# Antibody swaps against a KARI N-terminal Rossmann domain

Target, a bacterial KARI N-terminal Rossmann domain-containing protein: MESSSSSLQVPEYLLGKRVAILGYSRAGQEYAKLLREKEISVVIGLRPVDDSWAKAEDDGFTVKTLWEAVESASIIQVW

Starting Fv, with heavy chain (HC) and light chain (LC) each numbered sequentially: VH: QVQLQQSDAELVKPGASVKISCKASGYTLFGFAMHWVKQKPEQGLEWIGYIVTLIDMKKYNEKFKGKATLTADKSSSTAYMQLNSLTSEDSAVYFCKMKGLDYWGQGTTLTVSS VL: DIVMTQSQKFMSTSLGNRVSVTCKASQNIDNAVAWFQQKPGQSPKTLIYSAKYRQSGVPDRFTGSGSGTDFTLTINNVQSEDLAEYFCQQELKSPFTFGGGTKLEIK

Backbone model:
Amino acid sequence: MESSSSSLQVPEYLLGKRVAILGYSRAGQEYAKLLREKEISVVIGLRPVDDSWAKAEDDGFTVKTLWEAVESASIIQVW
Amino acid sequence: QVQLQQSDAELVKPGASVKISCKASGYTLFGFAMHWVKQKPEQGLEWIGYIVTLIDMKKYNEKFKGKATLTADKSSSTAYMQLNSLTSEDSAVYFCKMKGLDYWGQGTTLTVSS
Amino acid sequence: DIVMTQSQKFMSTSLGNRVSVTCKASQNIDNAVAWFQQKPGQSPKTLIYSAKYRQSGVPDRFTGSGSGTDFTLTINNVQSEDLAEYFCQQELKSPFTFGGGTKLEIK
């Protein structure tokens, strides 16, 4: 069984930066939680009508519209 | 290592348009915003706008709306800035910068003269 | 627009000294400030992002500090290659404005 730390490494250039994750798919949820665990700032970017808005807030993430998330972030990822 | 290579210096007449390119090598434009910055002697640095090709988003400084148009080509990892209706006030060095990785292009000097 | 003010336009120092370049934001920008070095005839080079984090390859004699509205770039043990202009930029919200720059001269 592989070590979880060796299979999901956070690139060093993310240290001290804000990551915008656009969408809240299962893979995106896992990556967002990993980034938060590594103390990297995360914002979730969604459309206001997206069903996953409430789930992302319930998971403890800051959720913003796509425009707001992109503008506040150093790096933008879609999962 | 990421490198941003900008197009060569331009000498143009007032009223013309120019299109400056910024090619990323060693990495893609994909999940990063490409920013454009103007530098004039004695006026410092001005932010022009950004483009995020991944989601086809653009934002402009109000000062440059109508002056600058940002585009990108994902397949060649190249971002472009077109400047229209050129005047002597547009003479400057223009930089691209990939936010997030925080690399700068070498600059493109634009000279607008009659 | 958020105004970034670098009150010292010129500074002069000697090799080995410590200098501090300051930058003040017109409103709270949390830690959303970057510092750049620009040598004559060159493009800017990122030194510090998010107020205190060093860009890869930047010597540890460059440090950033501050939060809110008052930010400082400190250069310890100044070297001859540090002859440059230093700019801050706020990265909180557009338009992403720059400070006016501080030119460092080394005697």
């Amino acid at each position: 069984m592989e070590s979880s730390s060796s299979s999901l490494q956070v690139p060093e250039y993310l240290l001290g930066k804000r990551v915008a994750i656009l969408g809240y798919s299962r893979a995106g949820q896992e990556y967002a939680k990993l980034l938060r665990e590594k103390e990297i700032s995360v914002v979730i970017g969604l459309r206001p009508v997206d069903d996953s808005w409430a789930k992302a807030e319930d998971d403890g993430f800051t959720v913003k519209t796509l425009w707001e998330a992109v503008e506040s972030a150093s790096i933008i990822q879609v999962w | 290592q990421v490198q941003l290579q900008q197009s060569d210096a331009e000498l143009v007449k007032p009223g013309a348009s120019v299109k400056i390119s910024c090619k990323a090598s060693g990495y893609t434009l994909f999940g990063f915003a490409m920013h454009w910055v103007k530098q004039k002697p004695e006026q410092g640095l001005e932010w022009i706008g950004y483009i995020v090709t991944l989601i086809d988003m653009k934002k402009y400084n109000e000062k440059f709306k109508g002056k600058a148009t940002l585009t990108a080509d994902k397949s060649s990892s190249t971002a472009y800035m077109q400047l229209n209706s050129l005047t002597s006030e547009d003479s400057a060095v223009y930089f691209c910068k990939m936010k997030g990785l925080d690399y700068w292009g070498q600059g493109t000097t634009l000279t607008v003269s009659s | 627009d958020i105004v970034m003010t670098q009150s010292q336009k010129f500074m002069s120092t000697s090799l080995g000294n410590r200098v501090s370049v300051t930058c003040k934001a017109s409103q709270n920008i949390d830690n959303a400030v970057a510092w750049f070095q620009q040598k004559p005839g060159q493009s800017p080079k990122t030194l510090i992002y998010s107020a205190k984090y060093r860009q890869s390859g930047v010597p540890d004699r460059f440090t950033g500090s501050g939060s809110g509205t008052d930010f400082t770039l400190t250069i310890n043990n100044v070297q001859s290659e540090d002859l440059a202009e230093y700019f801050c930029q706020q990265e909180l919200k557009s338009p992403f404005t720059f400070g006016g720059g501080t030119k460092l001269e080394i005697k």

Structures and outcomes alike were computed rather than measured, each effect coming from a comparison of modelled interfaces.

## HC K59V

HC K59V left predicted affinity about the same as in the starting design, which remained the template. In CDR-H2, the lysine had rested against target W67 and formed a salt bridge with target E71, both in a helix. Valine kept the tryptophan contact but could not pair with the acid, suggesting that this salt bridge contributed little.

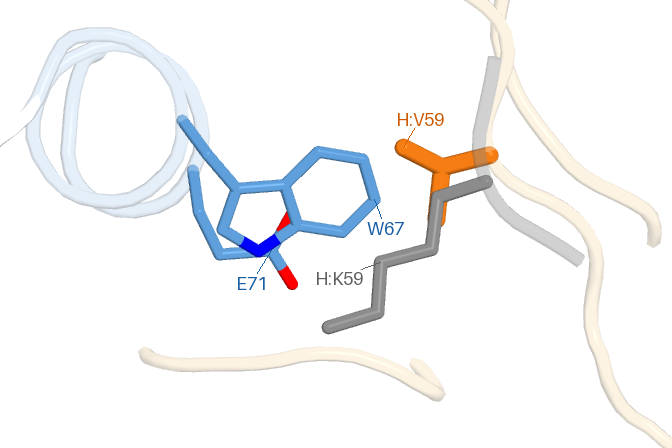
HC K59V beside target W67 and E71, with the old side chain gray, the new one orange and target residues blue. Throughout, dashed lines are the polar contacts of just the one model drawn; the text goes by what most predictions agree on, which may be fewer bonds.

## HC G31E, HC K58Y and LC S94D

Computed binding went down sharply with HC G31E, HC K58Y and LC S94D, and the variant was dropped. HC G31 in CDR-H1 had hydrogen-bonded backbone to backbone with target I76, HC K58 had grazed target W67, and LC S94 in CDR-L3 had bonded to target E71 through both backbone and side chain. The variant could not be placed reliably on the target. Crowding at the glycine site or an aspartate repelling target E71 could be responsible, but the swaps were not separated.

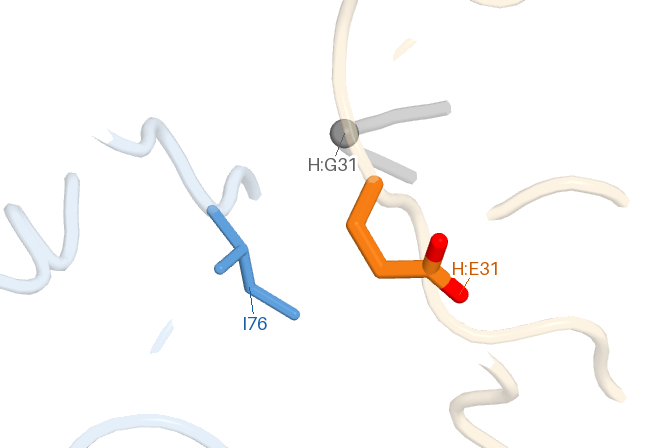
HC G31E shown with target I76.

## HC M57I and LC-unchanged HC L101I

HC M57I with HC L101I scored level with the template and was not kept. At HC 57, isoleucine covered target W67 and V70 as methionine had, so either nonpolar shape seemed to fit. In CDR-H3, HC L101 had leaned on target Y13, whereas its replacement only brushed target K17, with no evident net cost.

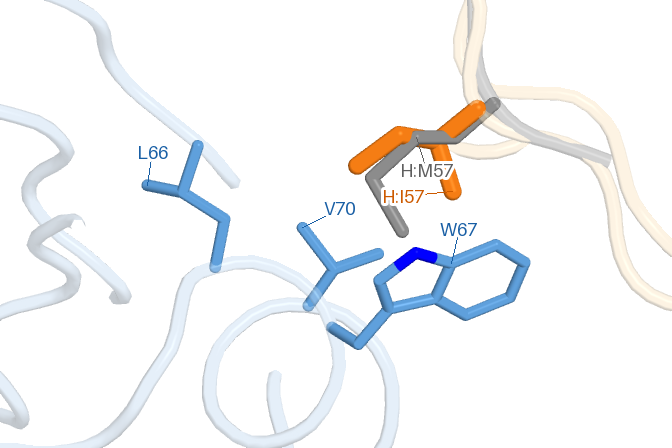
HC M57I shown with target L66, W67 and V70.

## HC I55V, HC K58I and LC A32L

Predicted affinity increased with HC I55V, HC K58I and LC A32L, and this variant became the template. The contacts did not explain the gain. Shortening HC 55 traded packing against target L22 for light touches on target L22 and V78. HC 58 still only grazed target W67, and LC 32 in CDR-L1 had no consistent contact before or after. HC Y50 also lost its packing on target V70. No single swap could be credited.

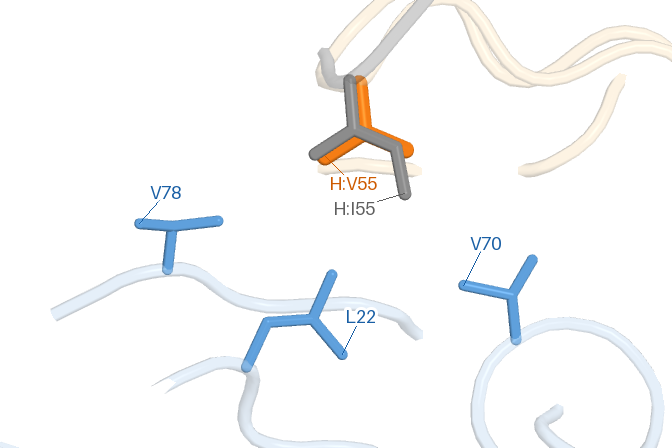
HC I55V shown with target L22, V70 and V78.

## LC D30E

LC D30E was predicted to improve binding and was carried forward. The CDR-L1 aspartate had made no lasting contact, but glutamate formed a salt bridge with R18 on a target strand. Since the charge was unchanged, the extra methylene probably supplied the reach needed to meet the arginine. Elsewhere, HC F32 gained packing against target Y13, and HC M57 against target L66.

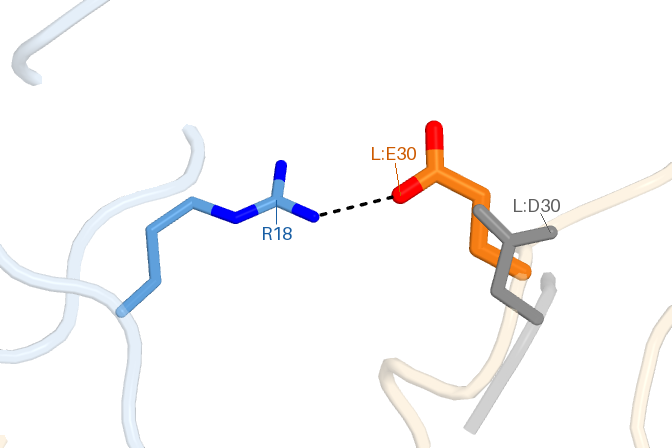
LC D30E shown with target R18.

## HC V52W, LC Y49E and LC S94Y

The calculation strongly disfavored HC V52W, LC Y49E and LC S94Y together, so the template stood. HC V52 had sat against target I76. LC Y49, a framework residue, had lain across target G16 and K17 while hydrogen-bonding to the backbone of target L15, and LC S94 had held target E71. No dependable binding geometry emerged. The variant put large rings in place of two small side chains and removed an aromatic surface, any of which might have spoiled the fit.

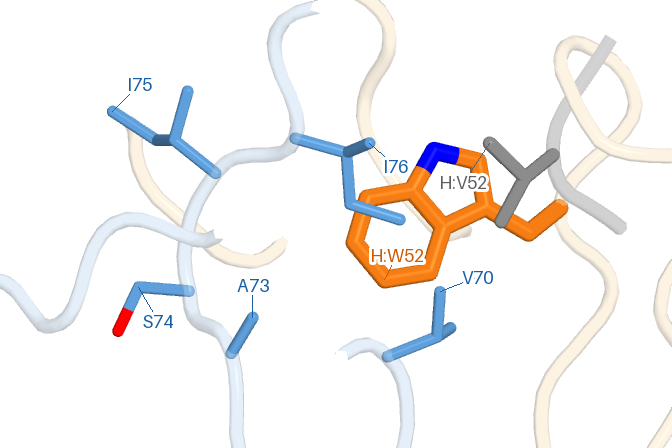
HC V52W shown with target V70, A73, S74, I75 and I76.

## HC G100S and LC K93R

HC G100S with LC K93R scored far below the template and was discarded. The CDR-H3 serine kept glycine's backbone hydrogen bond to target K17, added a backbone bond with target S74 and packed against target I75. LC 93 only skimmed target E71 as either lysine or arginine, while HC Y50 gained a hydrogen bond to that glutamate. However, HC F32 lost target Y13 and I75, and HC L54 lost target I76. One reading is that the serine displaced neighboring nonpolar contacts worth more than the new bonds.

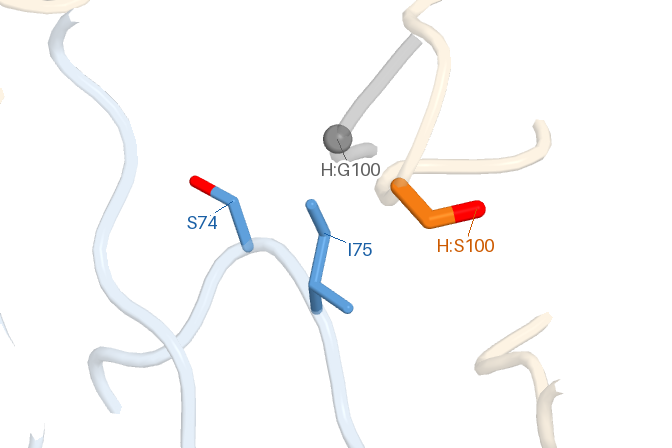
HC G100S shown with target S74 and I75.

## HC F32R and LC K93R

The pair HC F32R and LC K93R was favored by the calculation and became the new template. In CDR-H1, phenylalanine had contacted target Y13 and I75. Arginine retained only the isoleucine, presumably through its aliphatic stem, and formed no salt bridge. LC R93 again just skimmed target E71, HC Y50 again gained its bond to that residue, and HC M57 lost target L66.

These contacts did not clearly account for the gain, and neither swap was tested alone. Still, LC K93R was evidently tolerable here, pointing to HC G100S as the likelier liability in the preceding variant.

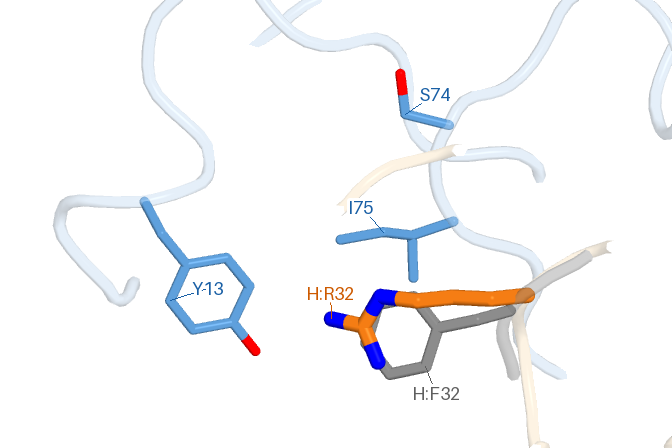
HC F32R shown with target Y13, S74 and I75.

## HC G31Y and HC G100E

Predicted affinity decreased steeply with HC G31Y and HC G100E, which were not retained. Both glycines had made backbone hydrogen bonds, HC G31 to target I76 and HC G100 to target K17, and the variant had no trustworthy modelled complex. Every variant that replaced either glycine had now fared very poorly. This suggested little room for side chains where the backbones approach, although other swaps were always present.

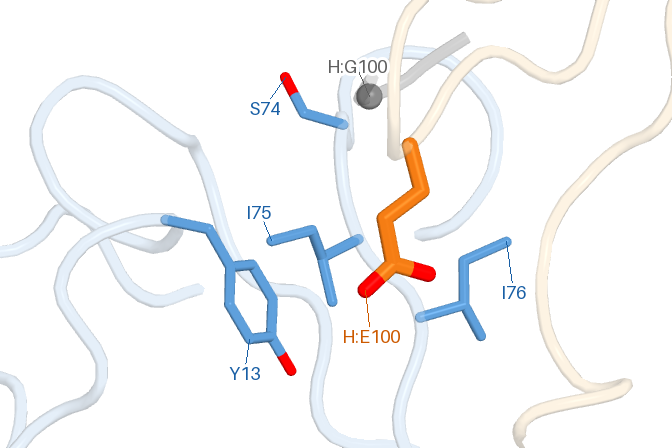
HC G100E shown with target Y13, S74, I75 and I76.

## LC F96Y

LC F96Y was predicted to impair binding, and phenylalanine stayed. Its CDR-L3 ring had packed against target E71, whereas tyrosine hydrogen-bonded to both the backbone and side chain of that residue. Meanwhile HC Y50 lost its packing on target E71 and HC K99 lost its bond to the same residue's backbone, and they picked up packing on target V70 and S74, respectively. The added hydroxyl seemed to compete with existing partners at an already well-occupied site.

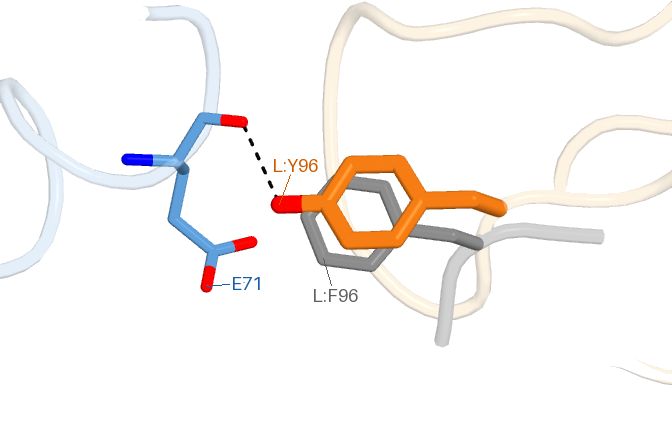
LC F96Y shown with target E71.

## LC K52S

Computed binding barely moved with LC K52S, and the swap was not adopted. Neither residue at this CDR-L2 position engaged the target consistently, which probably explains why removing a positive charge mattered so little.

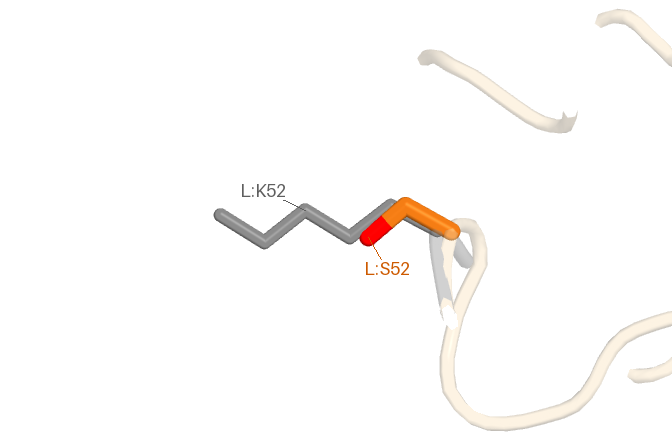
LC K52S, with no target residue near enough to draw.

## LC V33L

The calculation was indifferent to LC V33L, leaving the template as it was. This CDR-L1 position made no persistent target contact with either side chain, and the slightly larger leucine was apparently accommodated.

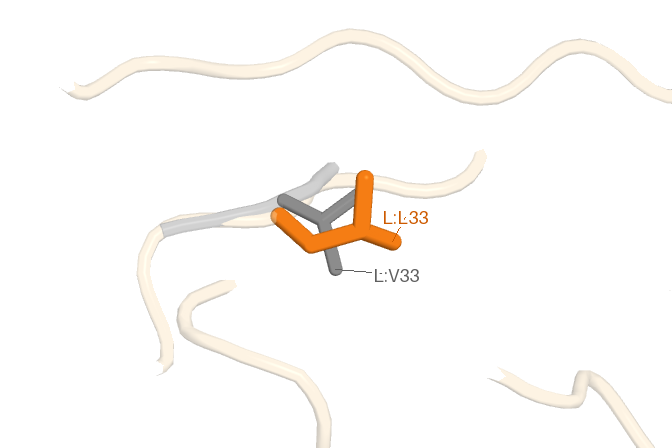
LC V33L, with no target residue within drawing range.

## LC V33L and LC K52S

Combined, LC V33L and LC K52S scored about the same as the template and were set aside. Neither position gained a steady contact. The adjacent LC L32 began packing against target S72, but without a discernible predicted benefit.

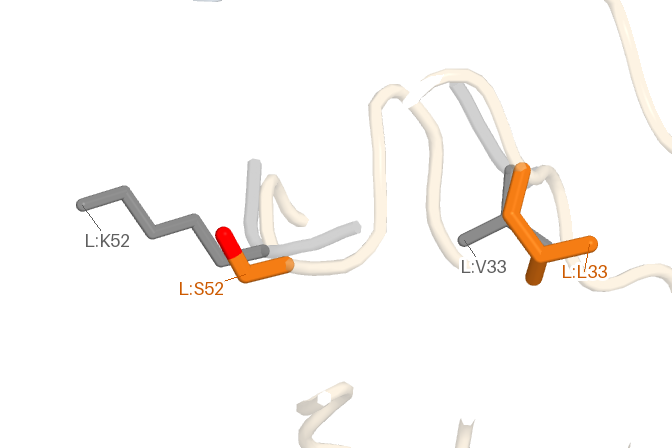
LC V33L and LC K52S, with no target residue close enough to show.

## LC E91R, LC R93N and LC F96R

LC E91R, LC R93N and LC F96R caused a large fall in predicted affinity and were rejected. In CDR-L3, LC E91 had lightly touched target E71 and S72, LC R93 had skimmed target E71, and LC F96 had packed against it. The variant found no convincing position on the target. Arginines might seem natural partners for a glutamate, but these may have crowded the site or disturbed the loop. The individual effects remained unresolved.

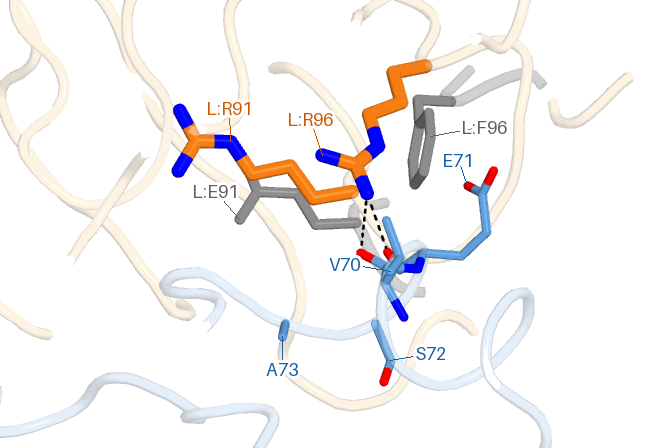
LC F96R and LC E91R shown with target V70, E71, S72 and A73.

## HC V52T, HC L54T and LC L92P

HC V52T, HC L54T and LC L92P were predicted to impair binding severely, so none was kept. HC V52 had contacted target I76, HC L54 had covered target I76, Q77 and V78, and LC L92 had grazed target K64, E71 and S72. The new complex was too uncertain to interpret. Threonines would bring hydroxyls to a largely nonpolar patch, and proline could distort CDR-L3, so either kind of change might have contributed.

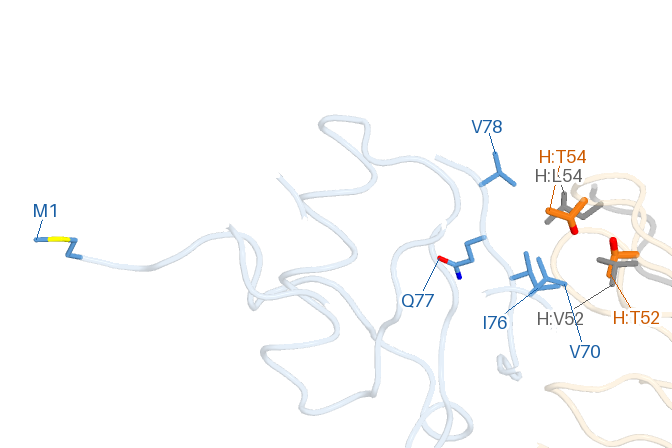
HC L54T and HC V52T shown with target M1, V70, I76, Q77 and V78.

## LC E30N and LC S50V

With LC E30N and LC S50V, computed binding went far down, and the template was retained. By this stage LC E30 bridged both target R18 and K64, while LC S50 in CDR-L2 hydrogen-bonded to the backbone of target G16. No reliable arrangement was predicted for the variant. Asparagine lacks glutamate's charge and reach, and valine lacks serine's hydroxyl, so both polar anchors were plausibly lost.

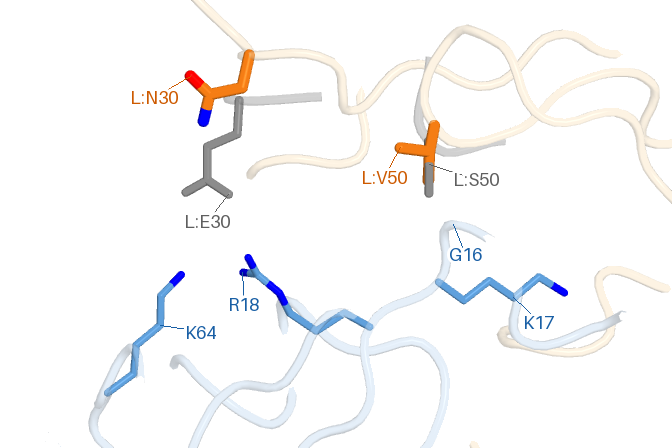
LC E30N and LC S50V shown with target G16, K17, R18 and K64.

## HC D102E

Predicted affinity held steady with HC D102E, which was not carried forward. The CDR-H3 aspartate had formed a salt bridge with target K17, while glutamate made no stable contact. Lengthening an acid had helped at LC 30, but here it removed a pairing that apparently counted for little.

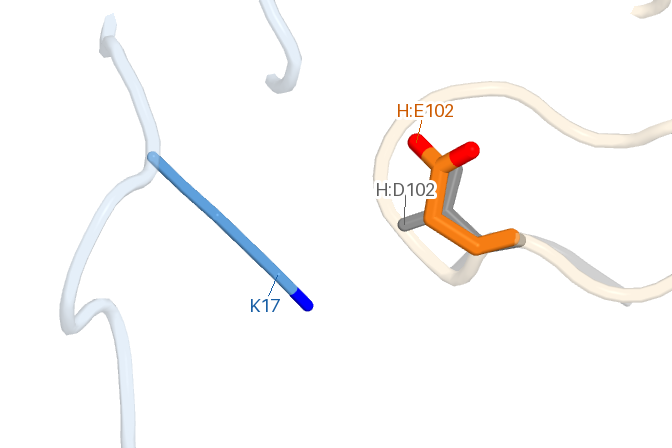
HC D102E shown with target K17.

## LC Q55H

LC Q55H was neither favored nor disfavored, and glutamine remained. This CDR-L2 position had no regular target contact before or after, consistent with the neutral result.

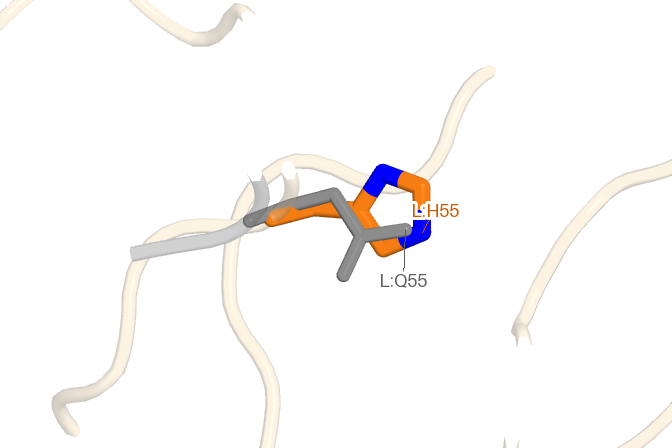
LC Q55H, with no target residue near enough to be drawn.

## The best design

The best design was the template established by HC F32R and LC K93R, which also carried HC I55V, HC K58I, LC D30E and LC A32L. It scored far above the starting design, and its interface was predicted with confidence.

Final sequence: VH: QVQLQQSDAELVKPGASVKISCKASGYTLFGRAMHWVKQKPEQGLEWIGYIVTLVDMIKYNEKFKGKATLTADKSSSTAYMQLNSLTSEDSAVYFCKMKGLDYWGQGTTLTVSS VL: DIVMTQSQKFMSTSLGNRVSVTCKASQNIENLVAWFQQKPGQSPKTLIYSAKYRQSGVPDRFTGSGSGTDFTLTINNVQSEDLAEYFCQQELRSPFTFGGGTKLEIK

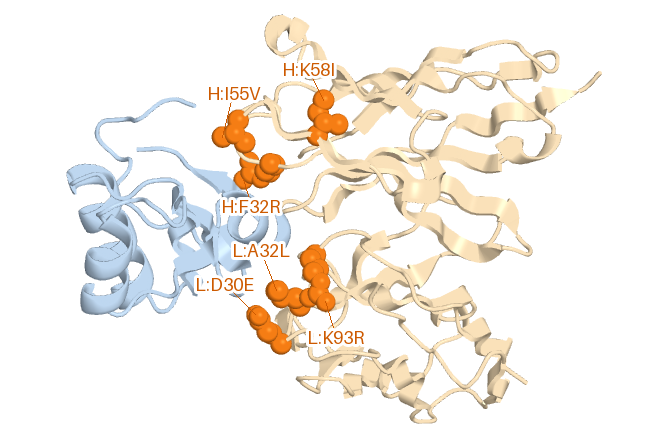
The whole final complex, with the target pale blue, the binder pale orange and side chains that differ from the start as orange spheres.

## What the predictions favor

The predictions favor an acid at LC 30 long enough to reach target R18 and K64. Glutamate there was the only gain traced to a single swap. They also favor keeping glycine at HC 31 and HC 100, whose backbones bond to target I76 and K17, and modest nonpolar side chains at HC 52 and HC 54 against the target I76 to V78 stretch. LC Y49, LC S50 and LC Y53 supply rings and hydroxyls suited to the target loop at L15 and G16. Support for these retained residues comes from modelled contacts and combined swaps, so their separate importance is uncertain.

On the target helix, E71 is best served in these models by a small hydrogen-bonding serine at LC 94, phenylalanine at LC 96, and bonds from HC Y50 and HC K99. Methionine or isoleucine at HC 57 can cover target W67 and V70, and arginine at HC 32 can pack against target I75. The salt bridges from HC K59 and HC D102 appear individually dispensable, and the swaps at LC 33, 52 and 55 made little difference.

The calculations argue against side chains at the two glycine sites, much bulkier or more polar residues against target I76, removal of the LC anchors near target G16 and R18, and crowding around target E71. Extra hydrogen bonds were not favored when they came at the expense of established contacts.